Side-chain swaps in a nanobody against DHRS7

The target is the DHRS7 protein of Branchiostoma lanceolatum, possibly just one domain of it: MPDLKEKVAIITGASSGIGRGTAVEFAQLGAHLALTGRNQEKLQATAKACVEAGTPQDKILLVTGDICDEQLQKNLVEQTVQKFGRVDVLVMTLS

The starting nanobody, numbered sequentially like the target, is: QVQLQESGGGLVQAGGSLRLTCALSERIDNLVLLGWFRQPPGKEREFVASLLWSTGKAHYTDSVKGRFTISRDNAENTLYLQMNSLKTEDTAVYYCAALTLISFRGFKIIWYWGQGTQVTVSS

Predicted structure:
Amino acid sequence: MPDLKEKVAIITGASSGIGRGTAVEFAQLGAHLALTGRNQEKLQATAKACVEAGTPQDKILLVTGDICDEQLQKNLVEQTVQKFGRVDVLVMTLS
Amino acid sequence: QVQLQESGGGLVQAGGSLRLTCALSERIDNLVLLGWFRQPPGKEREFVASLLWSTGKAHYTDSVKGRFTISRDNAENTLYLQMNSLKTEDTAVYYCAALTLISFRGFKIIWYWGQGTQVTVSS
């Protein structure tokens, strides 16, 4: 199985089913994650699942907001590169 | 049209130094990150270093920390990679890269890549 060790993935819609599932799969593959979605509590639950799957908590960034908002998009990318210094993958899950 | 052009590669003995230069053909709108990647012989392209456009914060892969320095010259539209204490494991084609964010009609990130410059470190 190909791994994603140290690669940085931004995953949108990560508070819900498909986006959460994708985040957990990427965590199992060793990715560092930037997760966004509208519900902070659900995003935190996704982060906990990613930690349980193998990604350290300090390698998970959460950005709560509406991905359709241009300011949220800019903040998400800026915070991701500020924390990780790279972006390798963007996974868009529409909500 | 954004173009990135690397230079400064070559053959150097282990322990030596090289300075790579990346010239950007024009200002890049919505620039987020400038970086260096490398592709060792027979391996996939891997991250080396990056420089956050807004703050100048640098990130490095662990194997080059303390030996490589990424920097930029805003007036000359130029990115640098100073490589010191070179090892044979640093042998690769080095690529300059720029990451941009496009928010018009959706959320996109776009990478621009240079053509690469060969660095060969002999023992």

All structures and binding outcomes here come from computation, and none has been measured.

The first round makes the swap L52Y in the binder's CDR2, and the calculation strongly disfavors it. L52 rests against V81 and Q82 of a target helix, whereas the tyrosine variant cannot be placed on the target with confidence. The larger ring may not fit beside that helix. The starting sequence remains the best design so far.

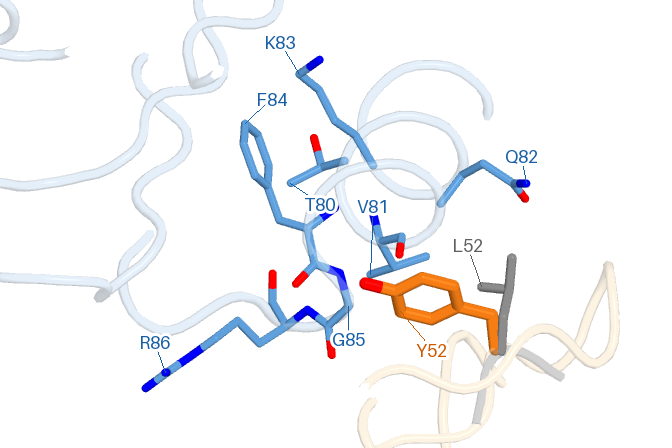
L52Y laid onto the earlier design's pose near target V81, Q82 and G85, with the old side chain gray, the new one orange and target residues blue. Only one of the repeated predictions is pictured each time, with dashes for its possible hydrogen bonds; the text goes by what most predictions agree on, which may be fewer bonds.

Round 2 tries F107N in CDR3, which is far less likely to bind, by the model. The phenylalanine lies against target I67, Q73, L76, V77, L90 and M92, a mostly hydrophobic patch. With asparagine, no reliable complex emerges. A small polar amide is probably a poor substitute for a broad nonpolar ring here, and F107 stays.

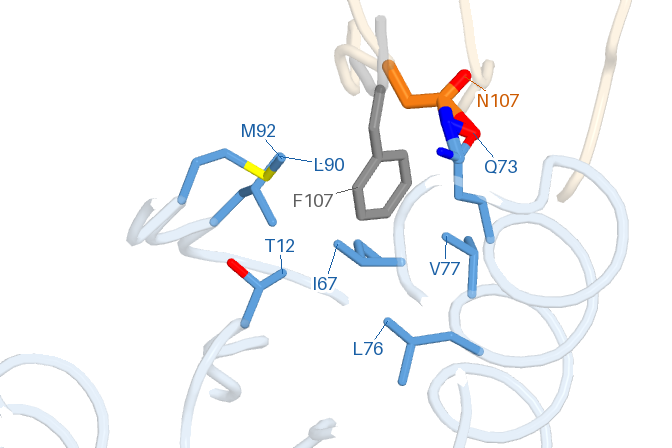
F107N with target I67, Q73, L76, V77, L90 and M92.

In round 3, the CDR3 swap L99Y is strongly disfavored by the calculation. L99 makes a nonpolar contact with target V87, and the variant has no dependable docked position. Tyrosine may be too bulky there, or its hydroxyl may lack a partner. The leucine is kept.

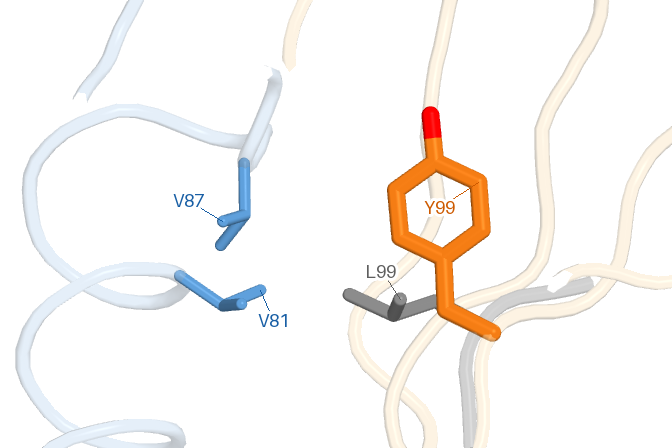
L99Y with target V81 and V87.

Round 4 combines L101T, S103K and F107I in CDR3, and by the model the result is much less likely to bind. Beforehand, L101 touches target K74 and V77, S103 touches E70 and hydrogen-bonds to Q73, and F107 covers the hydrophobic patch. Afterward, the binder's placement is uncertain. Losing the ring is a plausible cause, given round 2, but the three effects cannot be separated. None is kept.

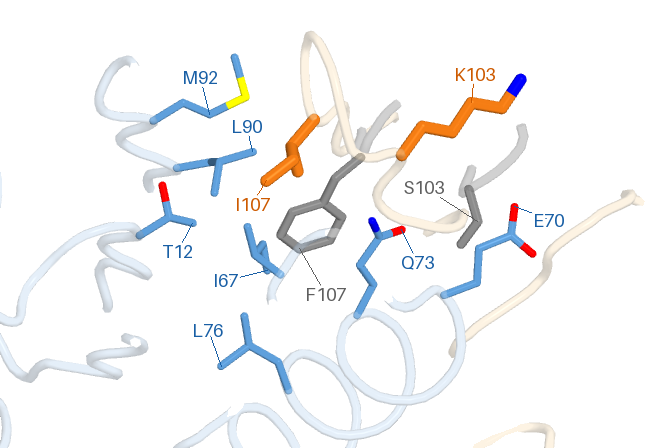
F107I and S103K with target I67, E70, Q73, L76, L90 and M92.

Round 5 makes the CDR3 swap I109L, which the calculation favors. Isoleucine contacts target V87 and L90; leucine keeps both and also reaches V77. Nearby, binder W111 gains packing against target V87 and D88. The two isomers differ in where they branch, and branching farther from the backbone seems to suit this nonpolar surface. The variant becomes the best design so far.

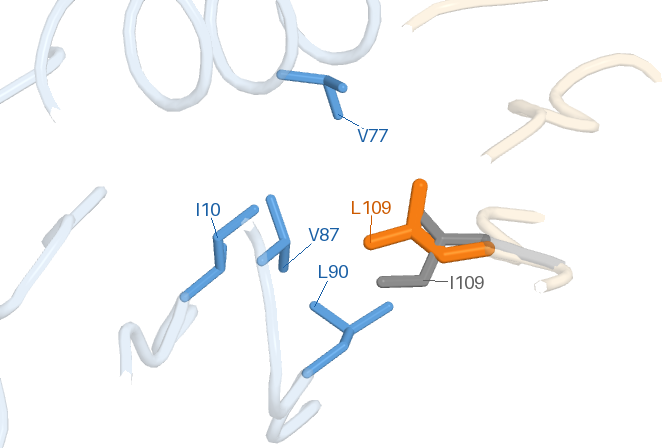
I109L with target I10, V77, V87 and L90.

Round 6 applies L33I in CDR1, S50G in CDR2 and the reversal L109I, and the calculation strongly disfavors the set. In the best design so far, L33 lies against target V81 and G85, S50 hydrogen-bonds to the G85 backbone, and L109 meets V77, V87 and L90. The variant yields no trustworthy arrangement. Glycine removes the bonding hydroxyl and the reversal undoes a favored swap, but the share of each change is unknown. All are discarded.

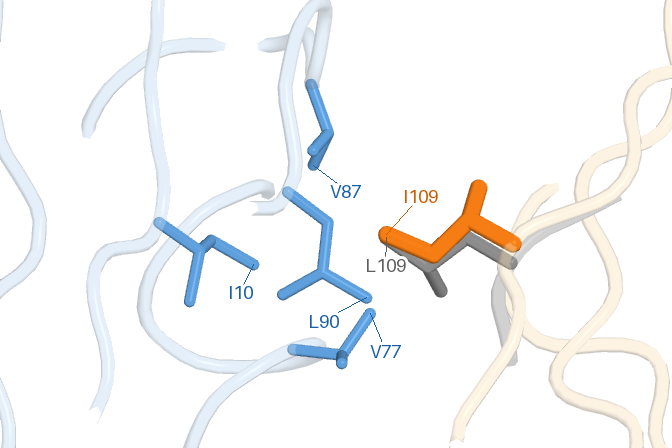
L109I with target I10, V77, V87 and L90.

With S103P in CDR3, round 7 gives a design that is less likely to bind, by the model. Proline keeps serine's contact with target E70 and adds K74. Elsewhere, however, binder H59 loses its hydrogen bond to the target's Q82 backbone, and W111 loses its packing on V87 and D88. Proline restricts the backbone, which may shift how the whole binder sits. S103 stays.

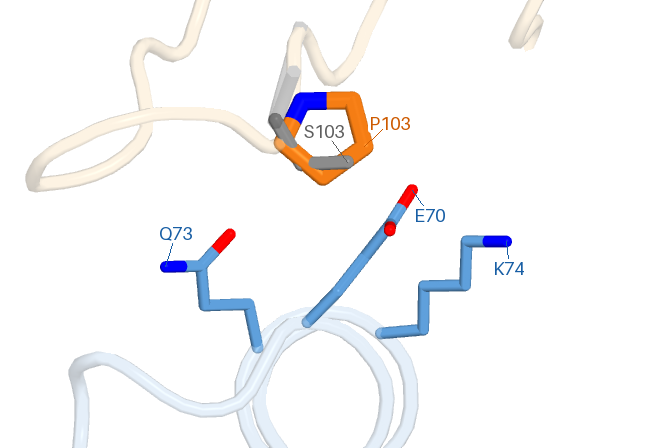
S103P with target E70, Q73 and K74.

Round 8 tests F104D in CDR3, and the calculation is essentially indifferent. Both phenylalanine and aspartate only graze target E70. That even a negative charge near this glutamate matters so little suggests that the side chain lies outside the working interface. The best design so far is unchanged.

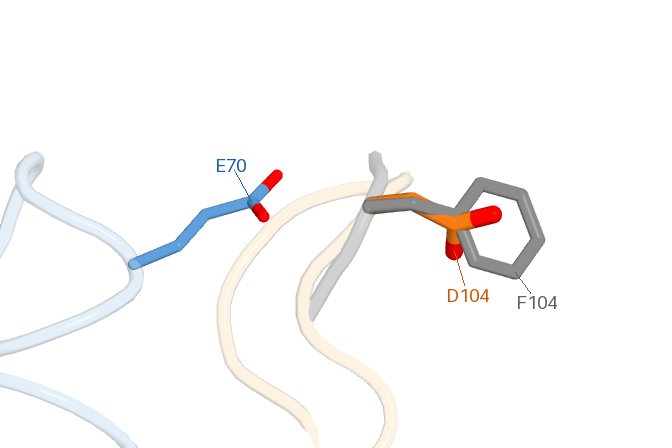
F104D with target E70.

Round 9 brings together S103I, G106H and F107I in CDR3, a combination disfavored by the calculation. I103 adds target Q73 and K74 to the E70 contact, while H106 remains marginal, brushing Q73 and M92. I107 touches Q73, V77 and L90 and forms a backbone hydrogen bond to Q73, but gives up I67, L76 and M92. Binder L101 loses target K74, W111 loses its packing, and binder D62 comes close to the like-charged target E6. The gains apparently fail to offset these costs, and the set is dropped.

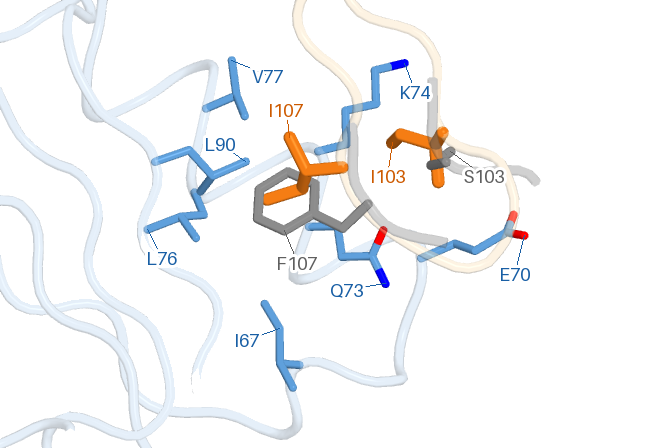
F107I and S103I with target I67, E70, Q73, K74, L76, V77 and L90.

The CDR2 swap of round 10, S50H, leaves the binder far less likely to bind, by the model. Serine hydrogen-bonds to the backbone of target G85, and with histidine the complex is no longer confidently predicted. Histidine can also form hydrogen bonds, but its ring probably needs more room than this close approach allows. S50 is retained.

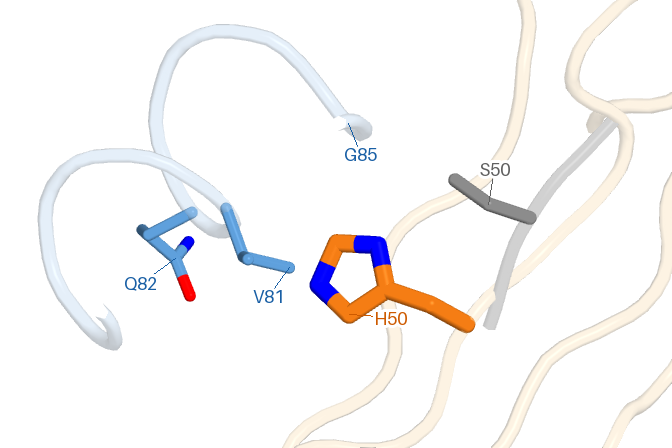
S50H with target V81, Q82 and G85.

In round 11, W111Y in CDR3 is favored by the calculation. Tyrosine preserves the hydrogen bond to the backbone of target V87 but sheds tryptophan's packing on V87 and D88, and binder L33 loses contact with target G85. These losses do not explain the improvement, though they suggest that the larger ring is dispensable. The best design so far now carries L109 and Y111.

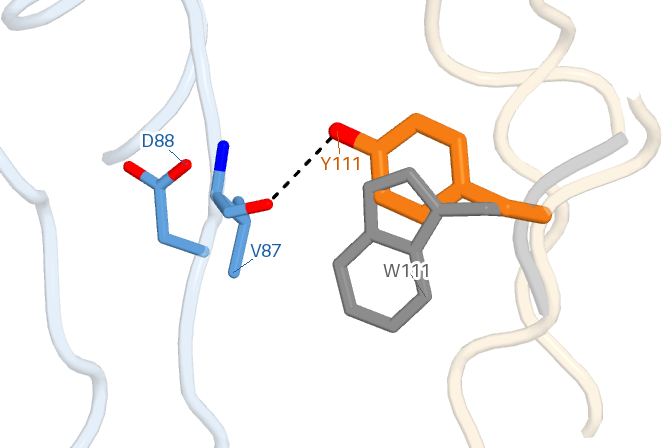
W111Y with target V87 and D88.

Round 12 adds a single hydroxyl through F107Y, and the calculation strongly disfavors it. F107, which by now also reaches target T12, fills out the hydrophobic patch. Tyrosine keeps I67, Q73, L90 and M92 but loses T12, L76 and V77. Binder H59 also stops packing on target Q82, and S103 loses a hydrogen bond to Q73. The patch seems to have no good place for a polar tip, so phenylalanine stays.

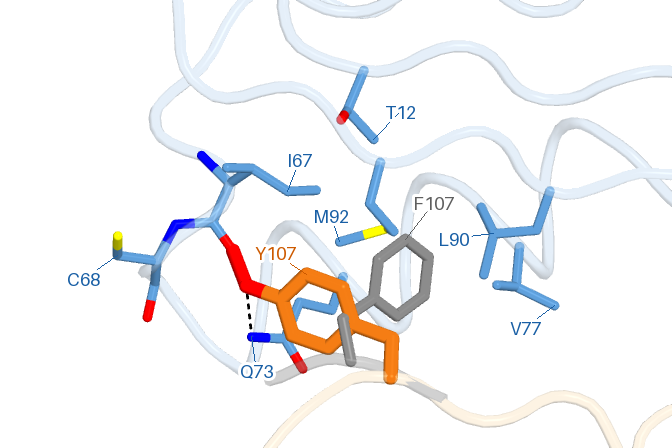
F107Y with target T12, I67, Q73, V77, L90 and M92.

Round 13 introduces L33D in CDR1, and the design is much less likely to bind, by the model. Both residues touch target V81, so the explanation probably lies in chemistry. Pressing a carboxylate against valine strips away water without offering a compensating charge or hydrogen bond. The leucine remains.

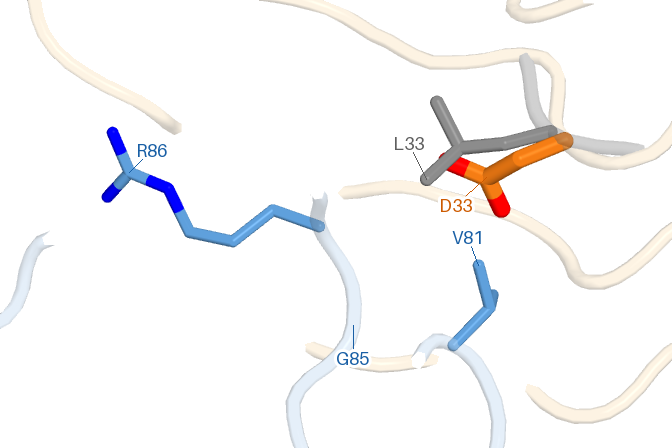
L33D with target V81, G85 and R86.

Round 14 joins V32Y in CDR1 with S103H and F107V in CDR3, and the trio is strongly disfavored by the calculation. Y32 keeps target V77 but trades V81 for E78. H103 retains the hydrogen bond to Q73 and loses E70. V107 touches only Q73, abandoning the nonpolar residues that phenylalanine covers. Binder Y111 gains packing on target V87, while H59 loses it on Q82. The uncovered patch is a likely cost, though it is not isolated here, and nothing is carried forward.

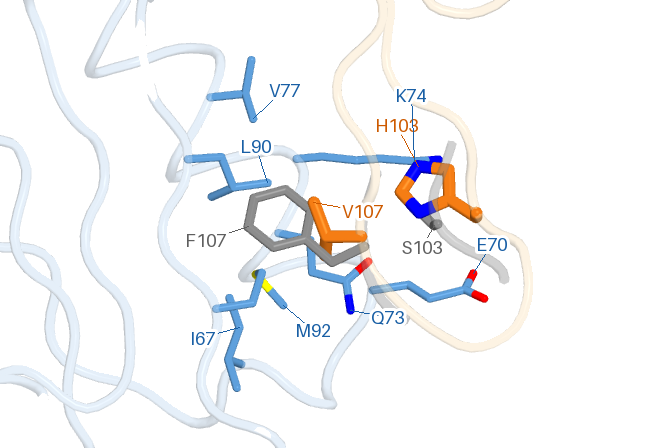
F107V and S103H with target I67, E70, Q73, K74, V77, L90 and M92.

Round 15 makes V32L and L33P in CDR1 and L101S in CDR3, giving a design less likely to bind, by the model. V32 sits against target V77 and V81, which the longer leucine merely skims. P33 keeps V81 and adds G85, but S101 loses K74 and finds no stable partner. Binder F107 also loses target T12, and L109 loses V77. Thinner packing along the helix may account for the result, and the swaps are set aside.

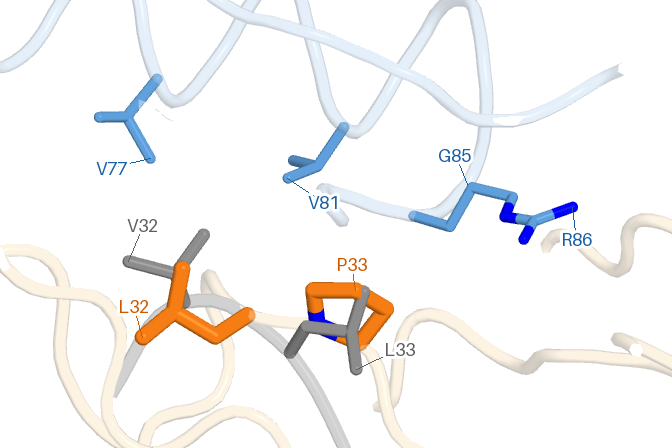
L33P and V32L with target V77, V81, G85 and R86.

In round 16, L33D, S103A and L109F are made together, and the calculation strongly disfavors them. The original residues meet target V81, E70 and Q73, and the V77, V87 and L90 cluster, respectively; the variant has no convincing docked structure. L33D is strongly disfavored alone and could suffice, so little can be concluded about the other two. The best design so far stands.

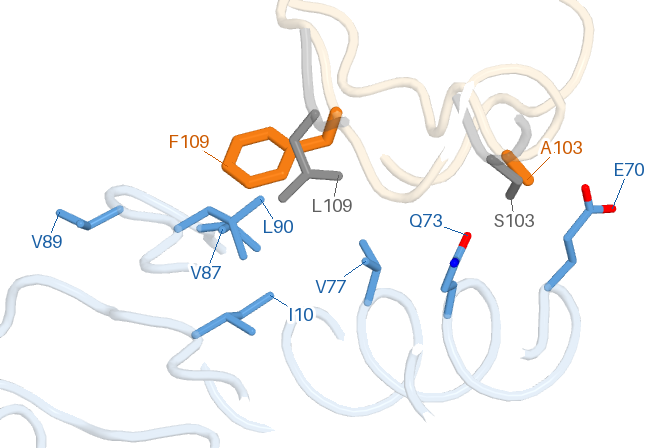
L109F and S103A with target E70, Q73, V77, V87 and L90.

Round 17 combines L52A and T55N in CDR2 with F104G in CDR3, and the result is more likely to bind, by the model. A52 keeps leucine's contacts with target V81 and Q82, and N55 settles against Q82, which threonine hardly reaches. G104 replaces a glancing contact with E70 by a backbone hydrogen bond to Q73. Binder S54 gains a hydrogen bond to target Q82 and L33 regains G85, while S103 loses its bond to Q73 and F107 loses T12 and L76. Less bulk may let both loops sit closer to the helix, although no single swap can take the credit. All three are kept.

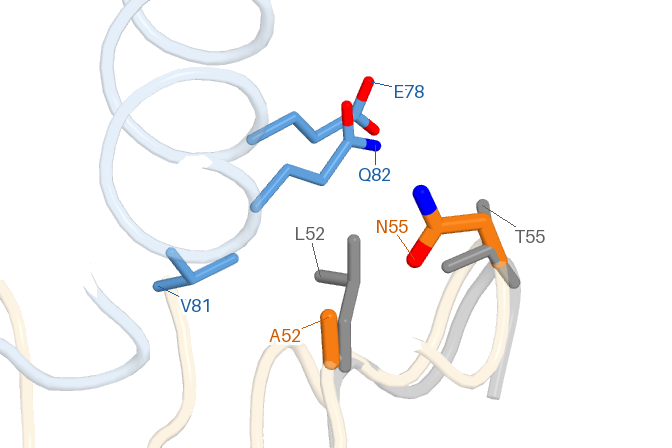
L52A and T55N with target E78, V81 and Q82.

The best design overall carries L52A, T55N, F104G, I109L and W111Y. It has a confidently predicted interface and is far more likely to bind than the start, by the model. Its sequence is: QVQLQESGGGLVQAGGSLRLTCALSERIDNLVLLGWFRQPPGKEREFVASLAWSNGKAHYTDSVKGRFTISRDNAENTLYLQMNSLKTEDTAVYYCAALTLISGRGFKLIYYWGQGTQVTVSS

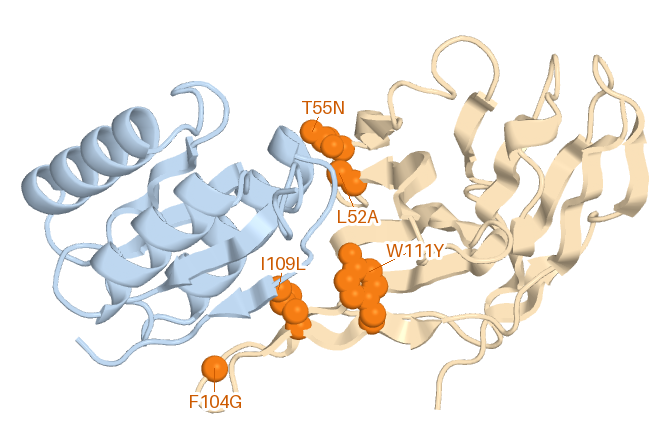
The whole final complex, with the target pale blue, the binder pale orange and side chains that differ from the start as orange spheres.

Against this target, the predictions favor well-fitted nonpolar side chains. Binder position 107 is best served by phenylalanine, covering target I67, Q73, V77, L90 and M92. Leucine at 109 bridges V77, V87 and L90, and L99 adds to the contact with V87. Binder V32, L33 and L101 line the helix face formed by target K74, V77 and V81, while framework F47 rests on target R86.

Around this core, the predictions favor hydrogen bonds, many of them to the target's backbone: binder S50 to G85, H59 to Q82 and K83, and Y111 to V87. Binder S54 and N55 engage target Q82, and G104 bonds to Q73. Small residues at binder positions 52 and 104 are favored as part of a set with N55, and no tested variant improves on serine at 103.

The calculations argue against rings at binder positions 50, 52 and 99, a negative charge at 33, proline at 103, and a smaller or more polar residue at 107. Added contacts alone are a poor guide, since S103P gains one and is disfavored, while W111Y gives some up and is favored.